# Side-chain replacements in a minibinder against an RNA 2',3'-cyclic phosphodiesterase

A histidine marks this site: it belongs to one of the two His-X-Thr motifs that characterize the active site of the target, RNA 2',3'-cyclic phosphodiesterase. The binder is a 67-residue minibinder. Every verdict on binding below rests on a predicted interface, and the structures are computed too; nothing here is measured.

Target sequence: MADKRTFIAIPLPDAIKEHLKRVQTLLEPVSEGIKWTDPELLHITLKFLGDTPDWLLDDVRAEFRRIVAHVEPFQLQLNELGQFPKEGDPRILWAGLQRSPSKVYRLSDELNTGFIAMGFDDTGKRFLPHITLGRIKHKIHEEFLPLYYDIKLEPEIFQVNRIIWYESCYRQGKLTYLQLEEFNLKSQ

Starting binder sequence: MKIYILDGFEFTEESLLSFFEEADAARNGGSELADEAAYALQDLMRDDALAEALYKEFRRRLREARR

A model of the two together, with the target as the first chain:
């Protein structure tokens, strides 16, 4: 009955989630004003769909499969820590990506194009692949940014083997991402 | 004065509209700052249904306004 709030993303391997959890833990003593992303929820968003009516679910699934069917497995690598906006007070803290970020960009662009045609919002033209680590709620500790940028993020490589269509919902008061569809990427 | 709590973040009506306007500018080839606001808005809407509802209403009113 109720519409699902949905998005399409690259899931992260447990090793990457644990690596980023260690970064969050290291910063915890100076993290006042920061809402850290639950490490279990870390991901790379490709397309935010938002409210997805029940009567569209089969069509969304078909379009999702059509777009990702041509995607082969690829590698990504953690890069530097960053923030949005880059100047002034941050709203978002993130971990960057390298090795094949253009593949993430192209996939995001293809998803955006396909889903605009179905009536979903255009999510903009300058996509930057990233992993949101946390969001700023209010004034942060004066030592936070110096310590944040002193962290040397290990440039860990990981395989992208699947793309997932998620529902974002609350279960028992806790934010949860439920898998609506998992697409396993194949060579060729 | 109206106060919205969206995913635990506090907004006045004025600050929320300013945030929506900033994020919406990205749709028309806005600055890098507009793109960065759009990312923040997407994160918020992913995790808060009221935030998404309010933004869609903002967009609806924007489309109906005569320019």
């Amino acid at each position: 009955m109720a519409d699902k709030r949905t998005f399409i993303a690259i899931p992260l391997p447990d090793a990457i989630k644990e690596h980023l959890k260690r970064v969050q833990t290291l910063l915890e003593p100076v993290s006042e004003g920061i809402k850290w992303t639950d490490p279990e929820l870390l991901h790379i968003t490709l397309k935010f769909l938002g409210d997805t009516p029940d009567w569209l679910l089969d069509d969304v699934r078909a379009e999702f499969r059509r777009i990702v069917a041509h995607v082969e497995p690829f590698q990504l690598q953690l890069n530097e820590l960053g923030q949005f906006p880059k100047e002034g007070d941050p709203r978002i803290l993130w971990a960057g990506l390298q090795r094949s970020p253009s593949k993430v960009y192209r996939l995001s662009d293809e998803l955006n194009t396909g889903f605009i045609a179905m009536g979903f919002d255009d999510t903009g033209k300058r996509f930057l692949p990233h992993i949101t680590l946390g969001r700023i709620k209010h004034k942060i500790h004066e030592e936070f940014l110096p310590l944040y940028y002193d962290i040397k993020l290990e440039p860990e490589i990981f395989q992208v083997n699947r793309i997932i269509w998620y529902e974002s919902c609350y279960r028992q008061g806790k934010l949860t991402y439920l898998q609506l569809e998992e697409f396993n990427l194949k060579s060729q | 004065m109206k106060i919205y709590i969206l995913d635990g973040f506090e907004f006045t009506e004025e600050s929320l509209l300013s945030f929506f306007e900033e994020a919406d500018a990205a749709r028309n080839g806005g600055s890098e700052l507009a793109d960065e606001a759009a990312y923040a808005l997407q994160d918020l809407m992913r995790d808060d249904a009221l935030a998404e509802a309010l933004y869609k209403e903002f967009r609806r009113r924007l489309r109906e306004a005569r320019r």

The motif histidines are the target's His43 and His130. Around them the target offers many positive side chains (Arg5, Lys35, Lys86, Arg91, Lys125, Arg126, Arg135), a few acidic ones (Asp51, Asp121, Asp122) and greasy surface at Phe48, Phe84, Phe127 and Leu128. The binder's helix 2 crosses the middle of this site, with strand 2, helix 1 and helix 3 around it. Each mutant is compared with the running best, which is at first the starting design.

## Arg27→Lys/Tyr39→Arg

The mutant with Arg27→Lys in helix 1 and Tyr39→Arg in helix 2 is predicted to bind far worse, and neither replacement is kept. In the running best, Arg27 hydrogen-bonds to the target's Asp122 backbone. Tyr39 lies against the target's Phe84, Phe127 and Leu128, and its side chain hydrogen-bonds to the backbone of Arg126 and Leu128. The mutant's pose is too uncertain to compare contacts. One likely factor is that Arg39 gives up an aromatic ring and brings positive charge close to the target's Arg126.

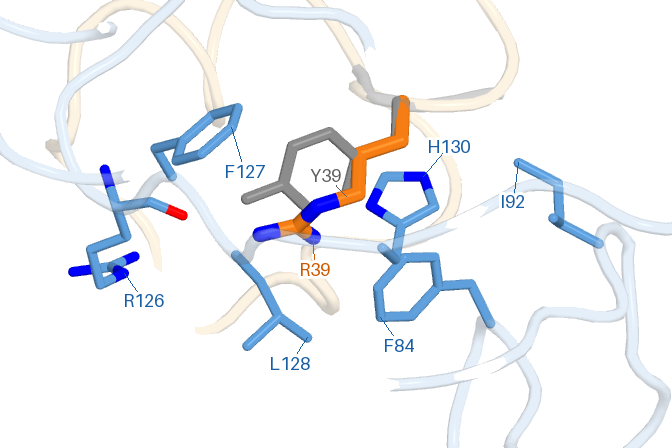
Tyr39→Arg laid onto the earlier design's pose, old side chain gray and new one orange, with the target's Phe84, Ile92, Arg126, Phe127, Leu128 and His130 in blue. Here and below, any dashes link polar atoms that lie close in one sampled model; the text counts only contacts that most of the models share.

## Ala37→Asp/Asp43→Ser

With both helix 2 replacements, Ala37→Asp and Asp43→Ser, the modelled interaction gets much weaker, and the running best stands. Ala37 only grazes the target's Arg91, while Asp43 hydrogen-bonds to the target's Thr132. Again the mutant has no reliable pose. Serine is smaller than aspartate and uncharged, which may cost something at position 43, but the pair cannot be separated.

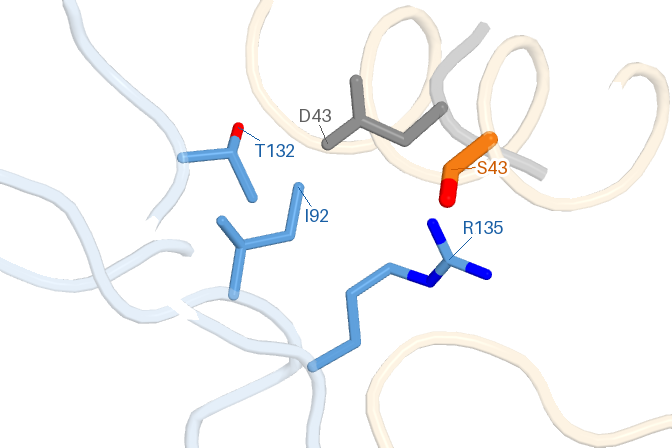
Asp43→Ser laid onto the earlier design's pose, with the target's Ile92, Thr132 and Arg135.

## Asp24→Glu/Asp35→Gln

This mutant, altered at Asp24→Glu in helix 1 and Asp35→Gln in helix 2, ranks far better and becomes the running best. Position 24 has no steady contact with the target before or after. Asp35 forms a salt bridge with the target's Arg126; Gln35 still lies against that arginine but without the charge pairing. Elsewhere, Arg27 gains contact with the target's Asp121. Losing a salt bridge would not suggest a large gain, so the contacts leave this result mostly unexplained, and neither replacement can claim it alone.

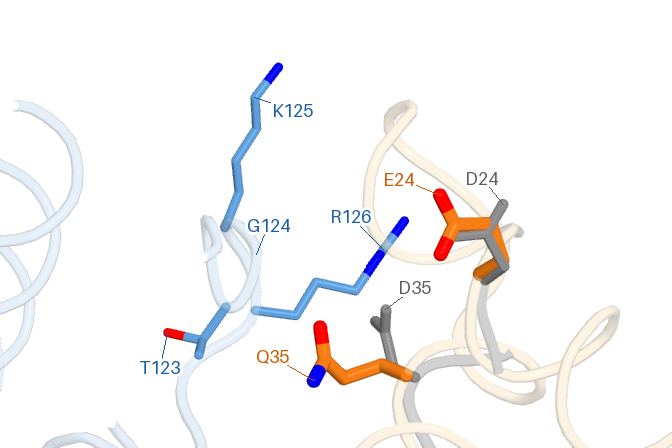
Asp35→Gln and Asp24→Glu, with the target's Thr123, Gly124, Lys125 and Arg126.

## Glu36→Asp

Shortening one helix 2 side chain, Glu36→Asp, is computed to be strongly unfavorable, and glutamate stays. Both residues touch the target's Phe84 and Pro85, and both hydrogen-bond through the side chain to the backbone of Lys86. The listed contacts therefore hardly account for so large a drop. Aspartate's shorter reach may make the same contacts harder to hold.

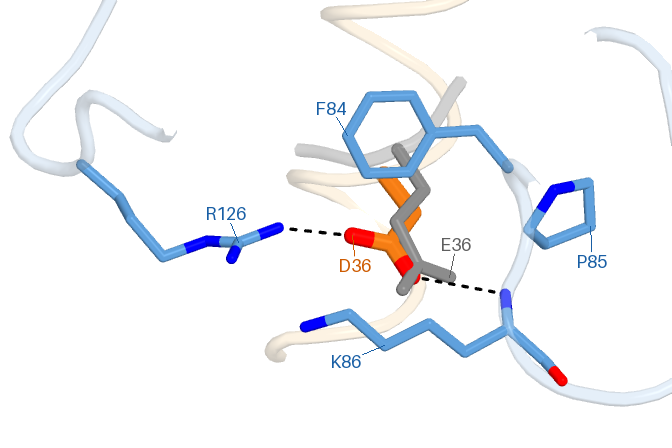
Glu36→Asp, with the target's Phe84, Pro85, Lys86 and Arg126.

## Gln35→Ile/Glu52→Val

The mutant pairing Gln35→Ile in helix 2 with Glu52→Val in helix 3 ranks far worse and is set aside. Ile35 keeps its contact with the target's Arg126. Glu52 touches the target's Arg5, Gly50 and Asp51 and hydrogen-bonds to the Asp51 backbone, whereas Val52 touches only Arg5. Contacts from Arg27 to the target's Asp121 and from Gln42 to its Phe48 also disappear. Valine's side chain cannot hydrogen-bond, a plausible part of the loss, though the two replacements were not tested apart.

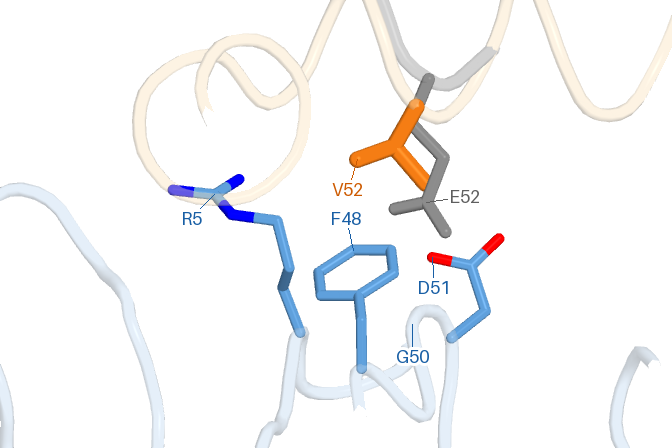
Glu52→Val, with the target's Arg5, Phe48, Gly50 and Asp51.

## Glu32→Lys

Reversing a charge in helix 2, Glu32→Lys, is predicted to bind better, and Lys32 is carried forward. This is surprising locally: Glu32 forms a salt bridge with the target's Lys86, while Lys32 sits near that same positive charge. The neighbors shift, however. Gln35, Ala38 and Tyr39 all gain contact with the target's Lys125, while Tyr39 loses its hydrogen bond to the Leu128 backbone and its contact with His130, and Arg27 loses Asp121. The new contacts at Lys125 may outweigh the lost charge pair, but that is only an inference.

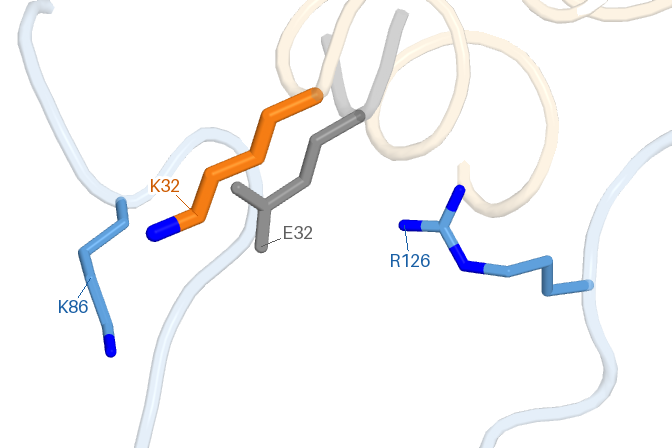
Glu32→Lys, with the target's Lys86 and Arg126.

## Ala49→Tyr/Glu52→Gln

For the helix 3 mutant Ala49→Tyr/Glu52→Gln, the modelled interaction gets much weaker, so both original residues remain. Tyr49 touches the target's Arg5, just as Ala49 does. Glu52 has a salt bridge with Arg5, a hydrogen bond to the Asp51 backbone and contact with Phe48 and Gly50; Gln52 retains only contact with Arg5 and Gly50. Glutamine is uncharged and cannot replace the salt bridge, which may contribute, but the larger Tyr49 was introduced at the same time.

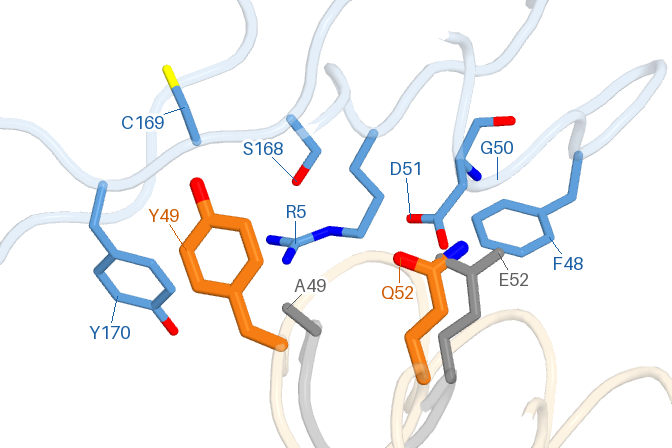
Glu52→Gln and Ala49→Tyr, with the target's Arg5, Phe48, Gly50, Asp51, Ser168, Cys169 and Tyr170.

## Phe9→Leu/Glu52→Tyr

Combining Phe9→Leu in strand 2 with Glu52→Tyr in helix 3 is computed to be favorable, and this mutant is the new running best. Leu9 still covers the target's Arg135, Ile136 and Lys137 but leaves Lys35. Tyr52 gives up the salt bridge with Arg5 yet lies against Arg5, Phe48, Gly50 and Asp51, and keeps a side-chain hydrogen bond to the Asp51 backbone. An uncharged aromatic ring plausibly suits this mixed surface and avoids glutamate's repulsion from Asp51. The pair alone does not show which replacement helps.

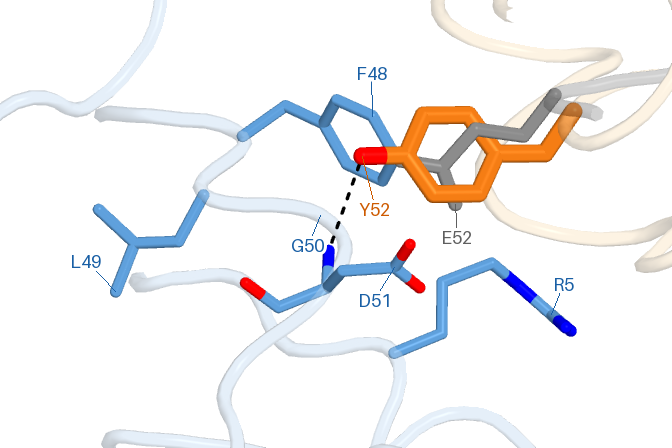
Glu52→Tyr, with the target's Arg5, Phe48, Leu49, Gly50 and Asp51.

## Arg46→Lys

Swapping one positive side chain for another in helix 2, Arg46→Lys, leaves the predicted binding about unchanged, and arginine is retained. The backbone of residue 46 hydrogen-bonds to the target's Arg5 and Ser168 in both versions, and contact with Phe7 and Phe48 persists. Arg46 also hydrogen-bonds to the target's Tyr177; Lys46 instead bonds to the target's His43 and Thr45. One set of polar contacts seems to make up for the other.

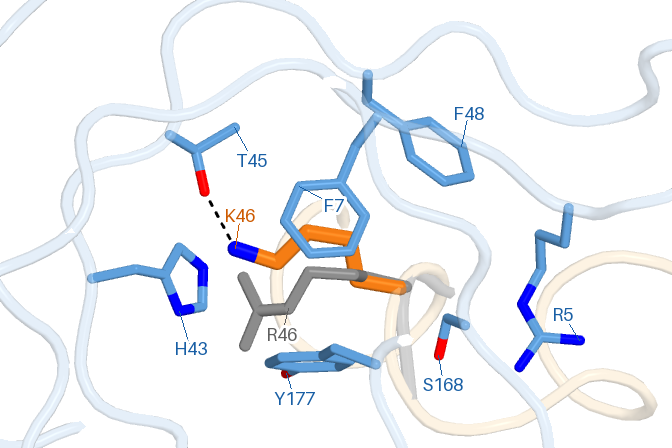
Arg46→Lys, with the target's Arg5, Phe7, His43, Thr45, Phe48, Ser168 and Tyr177.

## Arg27→Met/Ala38→Leu

Replacing Arg27→Met in helix 1 and Ala38→Leu in helix 2 gives a mutant that ranks worse, and the running best is unchanged. Arg27 has a salt bridge with the target's Asp121, a hydrogen bond to the Asp122 backbone and contact with Thr123; Met27 has little more than a brush with Asp122. Leu38 trades Lys125 for Thr123. Uncharged methionine cannot pair with Asp121, a likely cost, though Leu38 may share the blame.

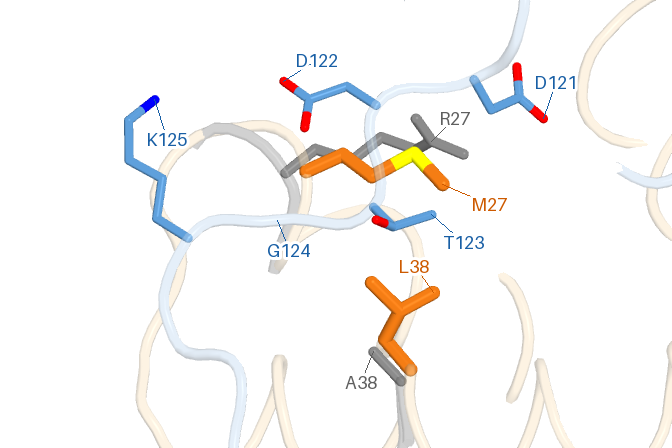
Arg27→Met and Ala38→Leu, with the target's Asp121, Asp122, Thr123, Gly124 and Lys125.

## Tyr52→Glu

Returning helix 3 to its earlier residue by Tyr52→Glu is predicted to bind far worse, and tyrosine stays. Glu52 recovers the salt bridge with the target's Arg5 and keeps the hydrogen bond to the Asp51 backbone, but it loses contact with Phe48 and again places negative charge near Asp51. Since nothing else changes, this mutant isolates the position: with Leu9 present, the model clearly prefers tyrosine. The lost aromatic contact is a reasonable explanation.

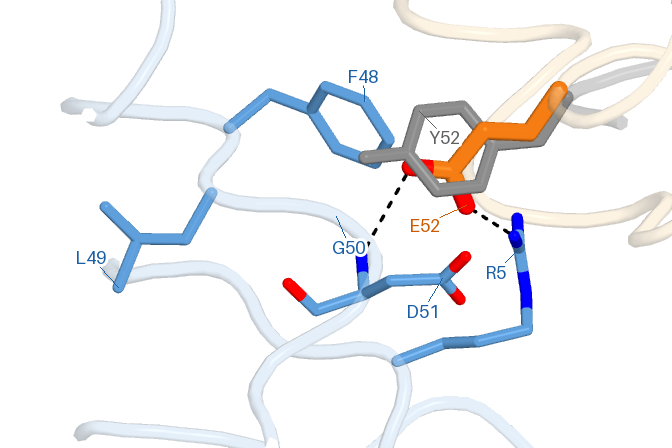
Tyr52→Glu, with the target's Arg5, Phe48, Leu49, Gly50 and Asp51.

## Asp43→Trp/Arg46→Leu

Two helix 2 replacements together, Asp43→Trp and Arg46→Leu, are computed to be strongly unfavorable, and neither is adopted. Asp43 hydrogen-bonds to the target's Thr132, and Arg46 to Tyr177. The mutant's pose is not dependable, so its contacts cannot be read. Leucine's side chain cannot form the hydrogen bonds available to arginine or lysine, one possible reason among several.

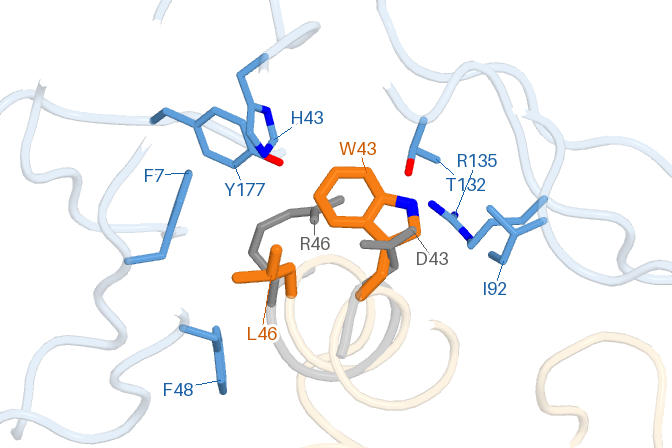
Arg46→Leu and Asp43→Trp laid onto the earlier design's pose, with the target's Phe7, His43, Phe48, Ile92, Thr132, Arg135 and Tyr177.

## Gly8→Lys/Leu33→Arg

Adding positive charge twice, by Gly8→Lys in a loop and Leu33→Arg in helix 2, makes the modelled interaction weaker, and the mutant is dropped. Arg33 gains a hydrogen bond to the backbone of the target's Glu87 and contact with Pro85. Lys8 lies beside the target's Lys35 and Lys137, while neighboring Asp7 loses its salt bridges with Lys35 and Arg135. Lys8 probably crowds a surface that is already positive.

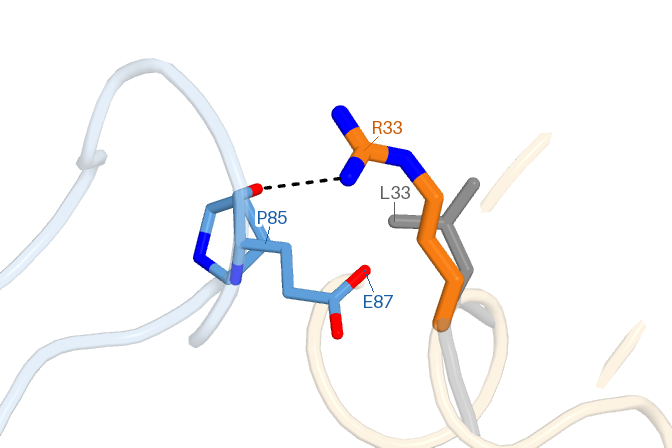
Leu33→Arg, with the target's Pro85 and Glu87.

## Gln42→Ile/Asp43→His

The helix 2 mutant Gln42→Ile/Asp43→His ranks far worse, leaving the running best in place. Gln42 touches the target's Phe48 and hydrogen-bonds to Lys125; Ile42 keeps Phe48 but cannot make that bond. The binder's new histidine at position 43 actually gains polar contacts, bonding to the target's His130 and Thr132. More hydrogen bonds there do not rescue the mutant, and losing the one at Lys125 may be part of the reason.

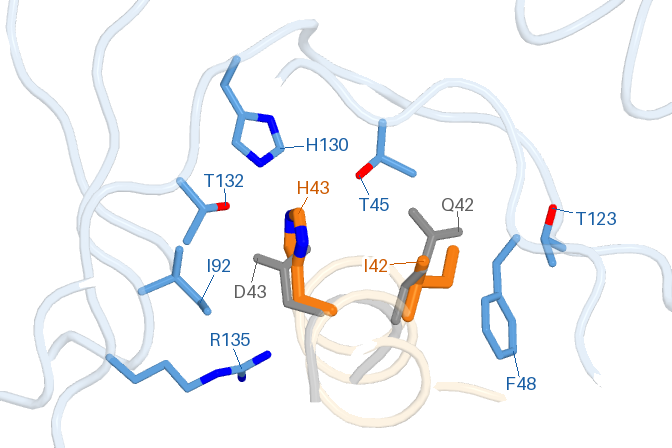
Asp43→His and Gln42→Ile, with the target's Thr45, Phe48, Ile92, Thr123, His130, Thr132 and Arg135.

## Gln35→Leu

Changing Gln35→Leu in helix 2 is predicted to make almost no difference, and glutamine is kept. Gln35 touches the target's Lys125 and hydrogen-bonds to the Arg126 backbone. Leu35 loses that bond but covers Arg126 and Leu128. Greasy contact appears to offset the missing polar one.

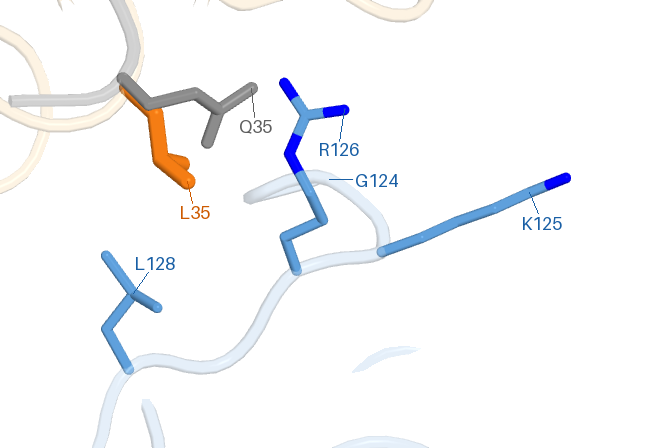
Gln35→Leu, with the target's Gly124, Lys125, Arg126 and Leu128.

## The final design

The overall best is the mutant that introduced Leu9 and Tyr52, which also carries Glu24, Gln35 and Lys32. It is predicted to bind far better than the starting design, with a confidently modelled interface.

Final binder sequence: MKIYILDGLEFTEESLLSFFEEAEAARNGGSKLAQEAAYALQDLMRDDALAYALYKEFRRRLREARR

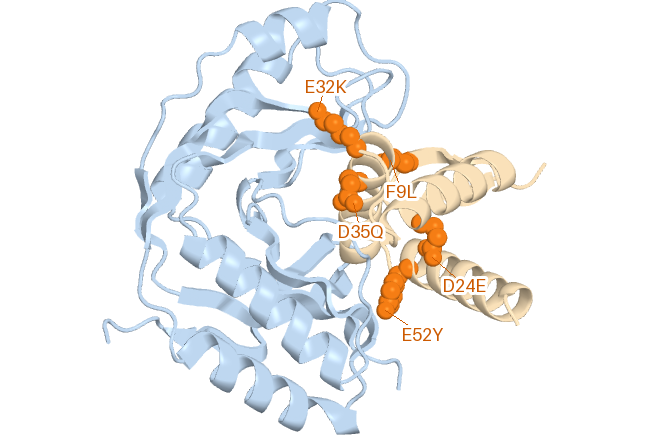
The whole final complex, target pale blue and binder pale orange, with the side chains that differ from the start as orange spheres.

## What this target wants from a binder

The predictions favor a helix 2 that mixes polar and aromatic side chains. Glu36 is the clearest requirement there, since even aspartate fares far worse. Tyr39 suits the greasy surface around the target's Phe84 and Leu128, though its only replacement came alongside another. Asp43 is best left alone: serine, tryptophan and histidine all accompany large predicted losses, always in pairs. Position 46 accepts arginine or lysine, and leucine is doubtful.

In helix 3, position 52 favors tyrosine, which can cover the target's Arg5 and Phe48 and still hydrogen-bond beside Asp51. Glutamate is clearly worse there in the final context, and valine and glutamine did poorly in pairs. In helix 1, an arginine at position 27 suits the target's acidic Asp121, while methionine is a probable loss.

Charge matching is a useful guide here, but not a law. Asp7 pairs well with the target's Lys35 and Arg135, and a lysine beside it looks unwise. Yet Lys32 is favored over glutamate despite facing Lys86, and at position 35 uncharged glutamine and leucine rank alike. A binder for this site should therefore keep its acids near Lys35, Arg135 and Thr132, place an aromatic ring over Phe48, and avoid trading away side chains that hydrogen-bond to the target's backbone unless new contacts replace them.